# Nanobody edits against an ArpU family regulator

The site on this ArpU family phage packaging/lysis transcriptional regulator poses a problem of mixed chemistry. Its helices and loops place leucine, isoleucine and phenylalanine among acids, amides and histidines, so a binder has to cover greasy surface without stranding the polar groups beside it.

Target sequence: MGALFNFTSVDDKATAANVRTFFREDLSHLERLSGQSLRNALASPRLSENGNNGNHAFNGVENAAINSIDAKNELSIVAEVLNQCSESTRKLITDRYISDLTVWQAANAIGYGRTRYMELFNAACNEFAERYAARGHELRIFQ

Starting nanobody (VHH): DVQLQASGGGSVQAGGSLRLSCVASQNVYFELMSGWYRQVPGSQRERVALIFLGITAYAGSVEGRFTISRDNAKNSIYLQMNNLKPEDSAVYYCRARQGGPYWGQGTQVTVSS

Backbone model:
């Protein structure tokens, strides 16, 4: 009866780790290619201009060409997903990756010890991953 | 851990085509900086074709001839290589980034004049 989804359970810990890597490493790449920061995209949460007219040769950083308009659209989607998350999730993610607070600083900012902070932060990462998947980008890791 | 299985290499004459496949052992969807690299003995691996959040990018030397694609239902990415040239001869590796970089074992492509 349940054989269709024997792998549907989310590995919350692995998912949170993947979301942390996305924000720490891939977000900065996306920001550089788009010419815009996530902070600015959150402040102006409107759709980016359409069009995939821009072509880029490989840049010297990645030996890959990514259309800057496409990158701007994808950054806008990240901002939209964050705006749809709970206030707790938005604060936890933005404190860590936009305000660049350390784990210690971020835990103090919400008034909790490290253990409770990590529980809340992992839950925030999982909410983000779930909502981002609804926009077509799967960061969840399944067991 | 994600394990990647690359296949589809072989020998072909210049102007020919090959299609490489890479299958992941887990449901990773190849959403982050993932794709195909190649290496000639004595050189560093070079990027050939990449996917990042649905955006594709190609090395200038292969643009217009190679096409990367993905099939999330099969946990796979592909590289369609058309109009192959002798300088395309290399070991081709797939890479997935989710959870950390994972590499396939490589598949040899040999293009003869």
């Amino acid at each position: 009866m349940g054989a269709l989804f024997n792998f549907t359970s989310v590995d919350d810990k692995a998912t949170a780790a993947n979301v942390r890597t996305f924000f720490r490493e891939d977000l900065s790449h996306l920001e550089r290619l788009s010419g815009q920061s996530l902070r600015n995209a959150l402040a102006s949460p409107r759709l980016s201009e359409n069009g995939n007219n821009g072509n880029h040769a490989f840049n010297g950083v990645e030996n890959a060409a990514i259309n800057s308009i496409d990158a701007k659209n994808e950054l806008s989607i990240v901002a939209e997903v964050l705006n749809q998350c709970s206030e707790s999730t938005r604060k936890l993610i933005t404190d860590r990756y936009i305000s660049d607070l350390t784990v210690w600083q971020a835990a103090n900012a919400i008034g909790y010890g490290r253990t409770r902070y990590m529980e809340l932060f992992n839950a925030a990462c999982n909410e983000f991953a779930e909502r981002y998947a609804a926009r077509g980008h799967e960061l969840r890791i399944f067991q | 851990d994600v394990q990647l299985q690359a296949s589809g290499g072989g020998s072909v004459q210049a102007g020919g085509s090959l299609r490489l496949s890479c299958v992941a052992s887990q449901n990773v969807y190849f959403e982050l900086m993932s794709g195909w690299y190649r290496q000639v003995p004595g050189s560093q691996r070079e990027r050939v074709a990449l996917i990042f959040l649905g955006i594709t990018a190609y090395a200038g030397s292969v643009e217009g001839r190679f096409t990367i694609s993905r099939d999330n239902a099969k946990n796979s990415i592909y590289l369609q290589m058309n109009n192959l040239k002798p300088e395309d001869s290399a070991v081709y590796y797939c890479r997935a980034r989710q959870g950390g970089p994972y590499w396939g074992q490589g598949t040899q492509v040999t293009v003869s004049s």

All structures and outcomes here come from computation, and none has been measured at the bench. Numbering runs sequentially along each chain and follows no antibody scheme. Edits are always in the nanobody, and the target's residues are marked as such. Each mutant is built on and compared with the template, the best design up to that point.

## 1. Y29R, E31Y, L53R

In CDR1, Y29 rests against target E138, and E31 hydrogen-bonds to target H137. L53 in CDR2 sits among target F22, L30, E74, Y132 and H137. The combination is predicted to be deleterious, so the starting design remains the template. The mutant cannot be placed reliably on the target. Arginine may fit poorly in the largely nonpolar surroundings of position 53, though either CDR1 edit could contribute.

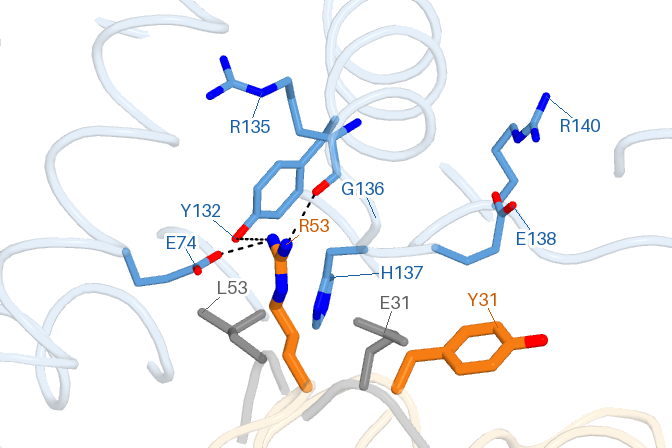
L53R and E31Y near target E74, Y132, H137 and E138, with old side chains gray, new ones orange and target residues blue. Here and below, any dashes link polar atoms that lie close in one sampled model; the discussion ignores those that don't recur across predictions.

## 2. Y29N, F52L

Y29 leans on target E138, while F52 in CDR2 covers target D26, H29 and L30. This pair is predicted to be strongly beneficial and becomes the template. N29 hydrogen-bonds to the backbone of target E138, and L52 keeps the ring's former partners. The nanobody settles differently: R97 gains a hydrogen bond to target N18, and L53 leaves target F22. Smaller side chains may allow a better seating, but the credit cannot be divided.

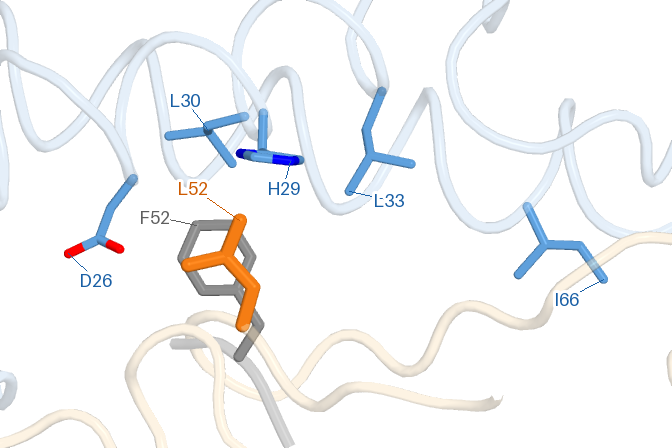
F52L beside target D26, H29 and L30.

## 3. L52F, A59S, Q98N

L52 lies against target D26, H29 and L30, A59 has no lasting partner, and Q98 in CDR3 touches target I141. Together the edits are predicted to be strongly deleterious. F52 trades target D26 for L33. N98 hydrogen-bonds to target N18, while R97 loses its own bond there and gains a salt bridge to target E25. The ring may disturb the fit along this helix, or the shorter amide may displace R97.

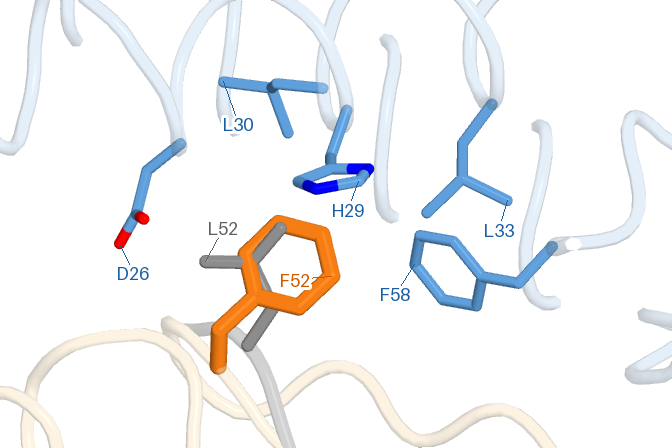
L52F beside target D26, H29, L30 and L33.

## 4. E31D, L32I, G99V

E31 hydrogen-bonds to target H137, L32 contacts target F22 and L139, and G99 in CDR3 only grazes target N18 and I141. The set is predicted to be beneficial, and all three edits are carried forward. D31 has no steady contact, but I32 meets target H137 and L139, and L53 regains target F22. V99 nestles against target A17 and N18, with a backbone hydrogen bond to target T21. Filling the space left by glycine plausibly outweighs the lost bond at position 31.

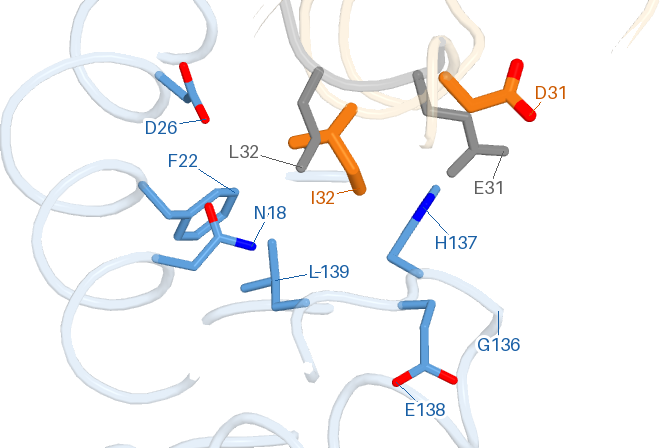
L32I and E31D near target F22, H137 and L139.

## 5. Q98W, P101F

Q98 touches target I141, and P101, further along CDR3, has no regular partner. The two edits are predicted to be beneficial and join the template. W98 spans target N18, L139 and I141, while F101 lies against target E25. V99 adds a backbone hydrogen bond to target N18, although T56 loses one to target N67. The broad indole probably covers the loop's aliphatic side chains better than glutamine does, and F101 may help too.

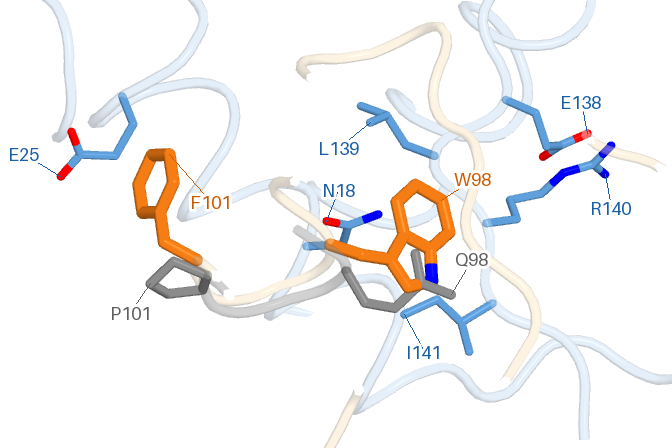
Q98W and P101F near target N18, E25, L139 and I141.

## 6. L52S, Y58L, F101M

L52 contacts target H29 and L30, Y58 in CDR2 brushes target G60 and V61, and F101 rests on target E25. The result is predicted to be strongly deleterious, and no dependable binding geometry emerges. Serine is small and polar, so it may leave target L30 uncovered, but the loss of two aromatic rings could also matter.

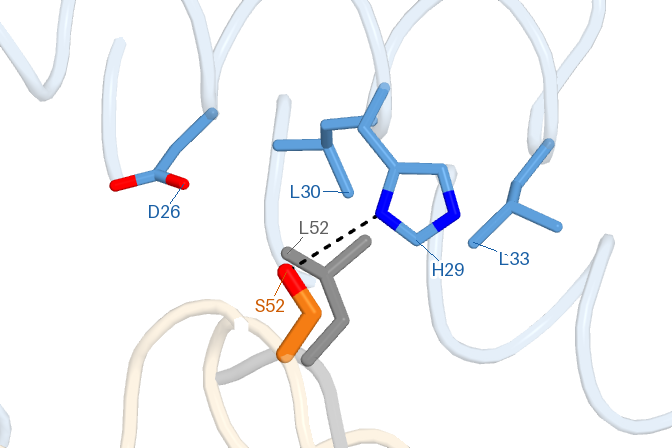
L52S beside target H29 and L30.

## 7. I32L, W98Q, F101D

I32 touches target L139, W98 covers target N18, L139 and I141, and F101 meets target E25. These edits are predicted to be strongly deleterious. L32 keeps its partner, but Q98 only skims the surface and D101 loses contact. The nanobody moves, and R97 gives up its hydrogen bond to target N18. Lost aromatic cover is a likely cause, perhaps worsened by placing an acid near target E25.

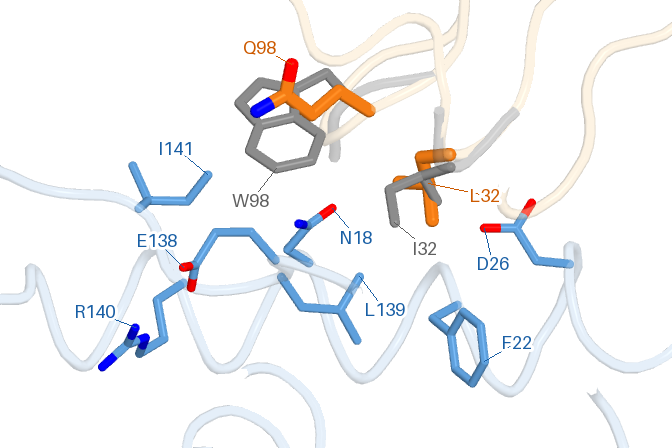
W98Q and I32L near target N18, F22, L139 and I141.

## 8. N29S, W98Q

N29 bonds to the backbone of target E138, and W98 bridges target N18, L139 and I141. Changing both is predicted to be strongly deleterious. S29 makes no lasting contact, Q98 hardly reaches target I141, and V99 loses its backbone bond to target N18. Serine is probably too short to replace asparagine, so two holds on the same target loop appear to weaken together.

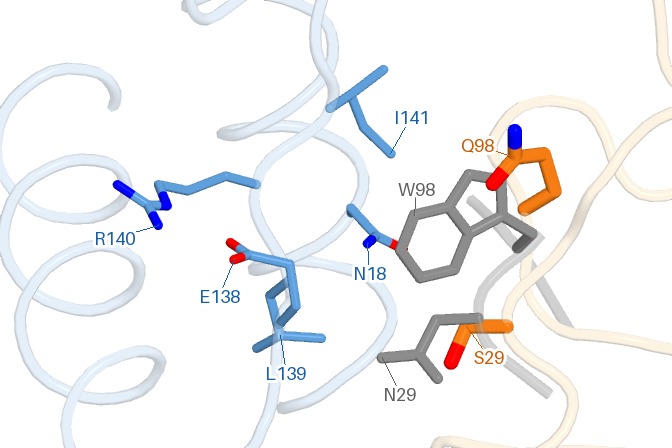
W98Q and N29S near target E138, L139 and I141.

## 9. W98Q, V99G

W98 lies across target N18, L139 and I141. Its neighbor V99 touches target A17 and N18 and makes backbone hydrogen bonds to target N18 and T21. The double reversion is predicted to be strongly deleterious. Q98 has no steady partner, G99 makes only glancing contact, and the unedited N29 loses its bond to target E138. This suggests that bulk in CDR3 also helps hold CDR1 in place.

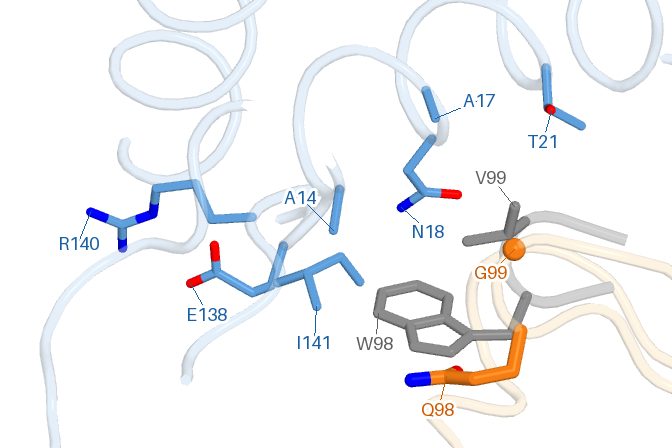
V99G and W98Q near target A17, N18, T21 and I141.

## 10. L52T, F101W

L52 sits against target H29 and L30, and F101 against target E25. This mutant is predicted to be strongly deleterious, with no trustworthy placement on the target. Threonine may be too short and polar to stand in for leucine, or tryptophan too large at position 101. The two explanations cannot be separated here.

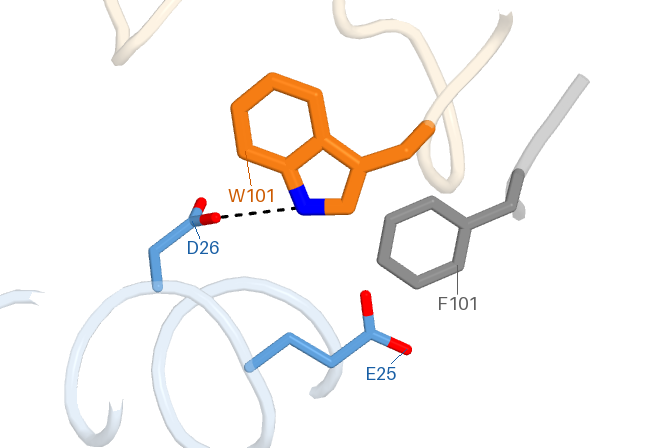
F101W beside target E25 and D26.

## 11. M33K, R97L

M33 in CDR1 touches target D26 and H29. R97 in CDR3 forms a salt bridge with target D26, hydrogen-bonds to target N18 and lies along target T21. Replacing both is predicted to be strongly deleterious, and the position of the nanobody becomes uncertain. Leucine can supply neither of arginine's polar interactions, and a lysine at position 33 apparently fails to compensate.

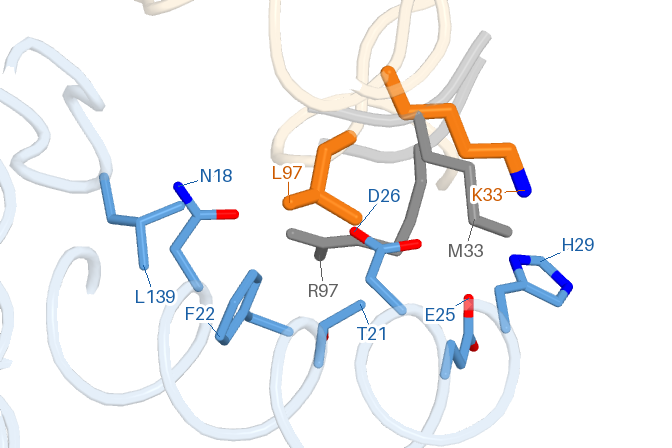
R97L and M33K near target N18, T21, D26 and H29.

## 12. L50E, Y58E, V99A

In CDR2, L50 has no steady partner and Y58 lightly touches target G60 and V61. V99 meets target A17, N18 and T21. The three edits are predicted to be strongly deleterious. E50 grazes target L33, and E58 has no lasting contact. A99 keeps only the backbone bond to target N18, a residue that W98 now leaves. Alanine probably underfills the space, and two more carboxylates may be unwelcome at an already acidic site.

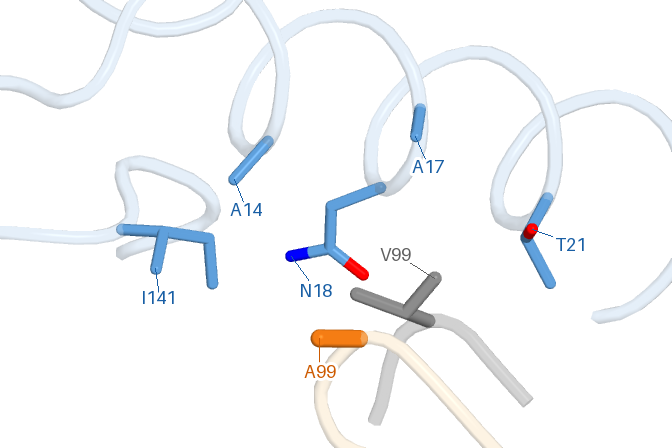
V99A beside target A17, N18 and T21.

## 13. V99G, F101D

V99 fits against target A17 and N18 and bonds to target N18 and T21, while F101 covers target E25. The pair is predicted to be strongly deleterious. G99 retains just the backbone bond to target N18, and D101 is left without a partner. R97 loses its hydrogen bond to target N18, and framework R47 comes close to the like charge of target R32. Even with W98 present, CDR3 seems to need nonpolar bulk at one or both positions.

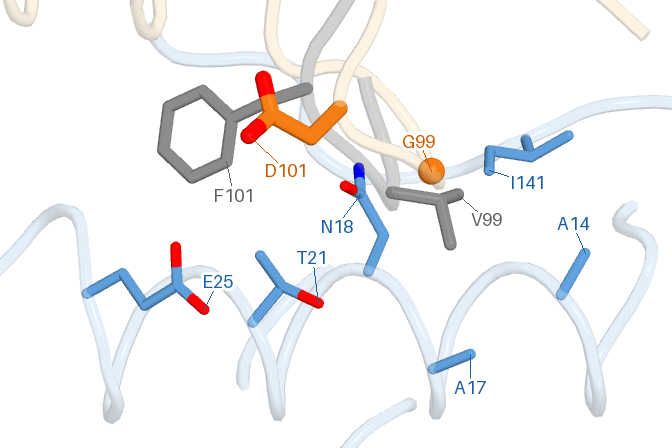
V99G and F101D near target A17, N18, T21 and E25.

## 14. N29Y, W98Q, V99G

N29 bonds to the backbone of target E138, W98 contacts target N18, L139 and I141, and V99 meets target A17, N18 and T21. Restoring the three starting residues is predicted to be strongly deleterious. The nanobody changes position, and Y29 touches target E138 without the hydrogen bond. Q98 scarcely reaches target I141, and G99 keeps only its backbone bond to target N18. Tyrosine seems unable to make up for the thinner CDR3 surface.

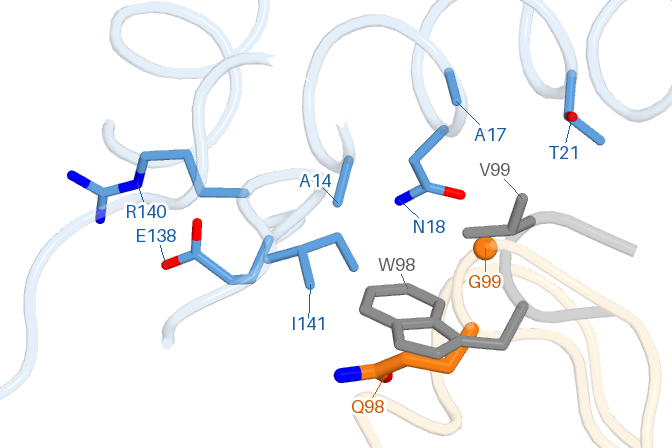
V99G and W98Q near target N18, T21, E138 and I141.

## 15. Y58K, R97L

Y58 is in faint contact with target G60 and V61, whereas R97 engages target N18, T21 and D26. The edits are predicted to be strongly deleterious, and the complex cannot be modelled with confidence. Since Y58 touches so little, losing arginine's salt bridge and hydrogen bond is the likelier cause. That agrees with mutant 11, although R97L never appears alone.

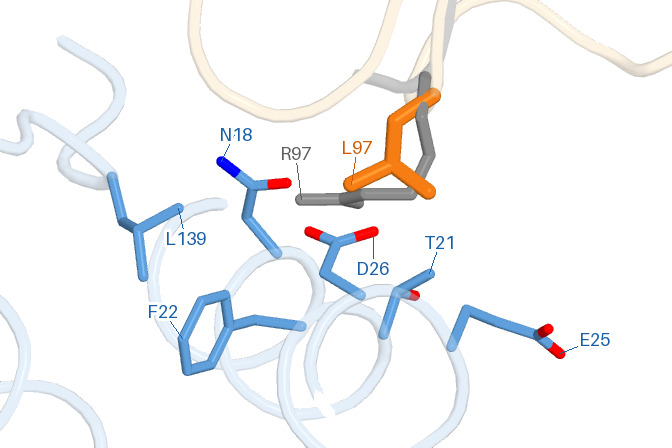
R97L near target N18, T21 and D26, with the mutant overlaid on the template's pose.

## What the predictions favor

The best design overall is mutant 5, which carries Y29N, E31D, L32I, F52L, Q98W, G99V and P101F. It is predicted to be a large improvement on the start, and its interface is modelled with confidence.

Final sequence: DVQLQASGGGSVQAGGSLRLSCVASQNVNFDIMSGWYRQVPGSQRERVALILLGITAYAGSVEGRFTISRDNAKNSIYLQMNNLKPEDSAVYYCRARWVGFYWGQGTQVTVSS

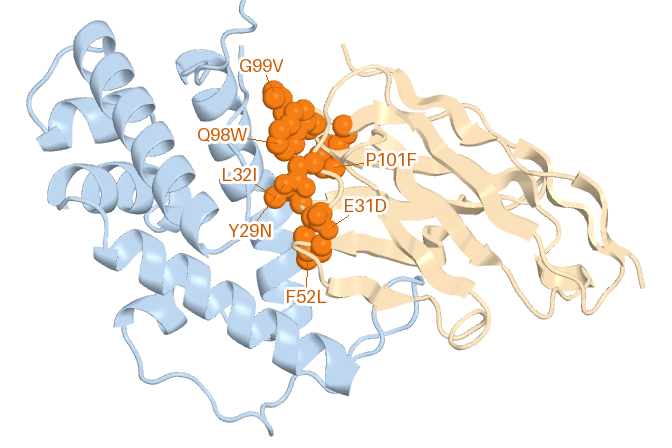
The final complex, with the target pale blue, the nanobody pale orange and side chains that differ from the start as orange spheres.

Edits always come in groups, so preferences at single positions are inferences. In CDR3, the predictions favor arginine at 97 to join target D26 and N18, and a broad aromatic at 98 over target L139 and I141. They also favor valine at 99 against target A17 and N18, and phenylalanine at 101 beside target E25.

In CDR1, asparagine at 29 suits the backbone of target E138, with nonpolar I32 on target L139 and M33 on target D26 and H29. CDR2 appears to need medium aliphatic side chains, with leucines at 52 and 53 around target L30. The unedited I55 and framework E63 extend the interface to target N67, D70, A71 and N63.

The predictions argue against removing the charge at 97, shrinking 98 or 99, and putting an acid at 101. They also disfavor a ring or a small polar residue at 52 and, more tentatively, arginine at 53.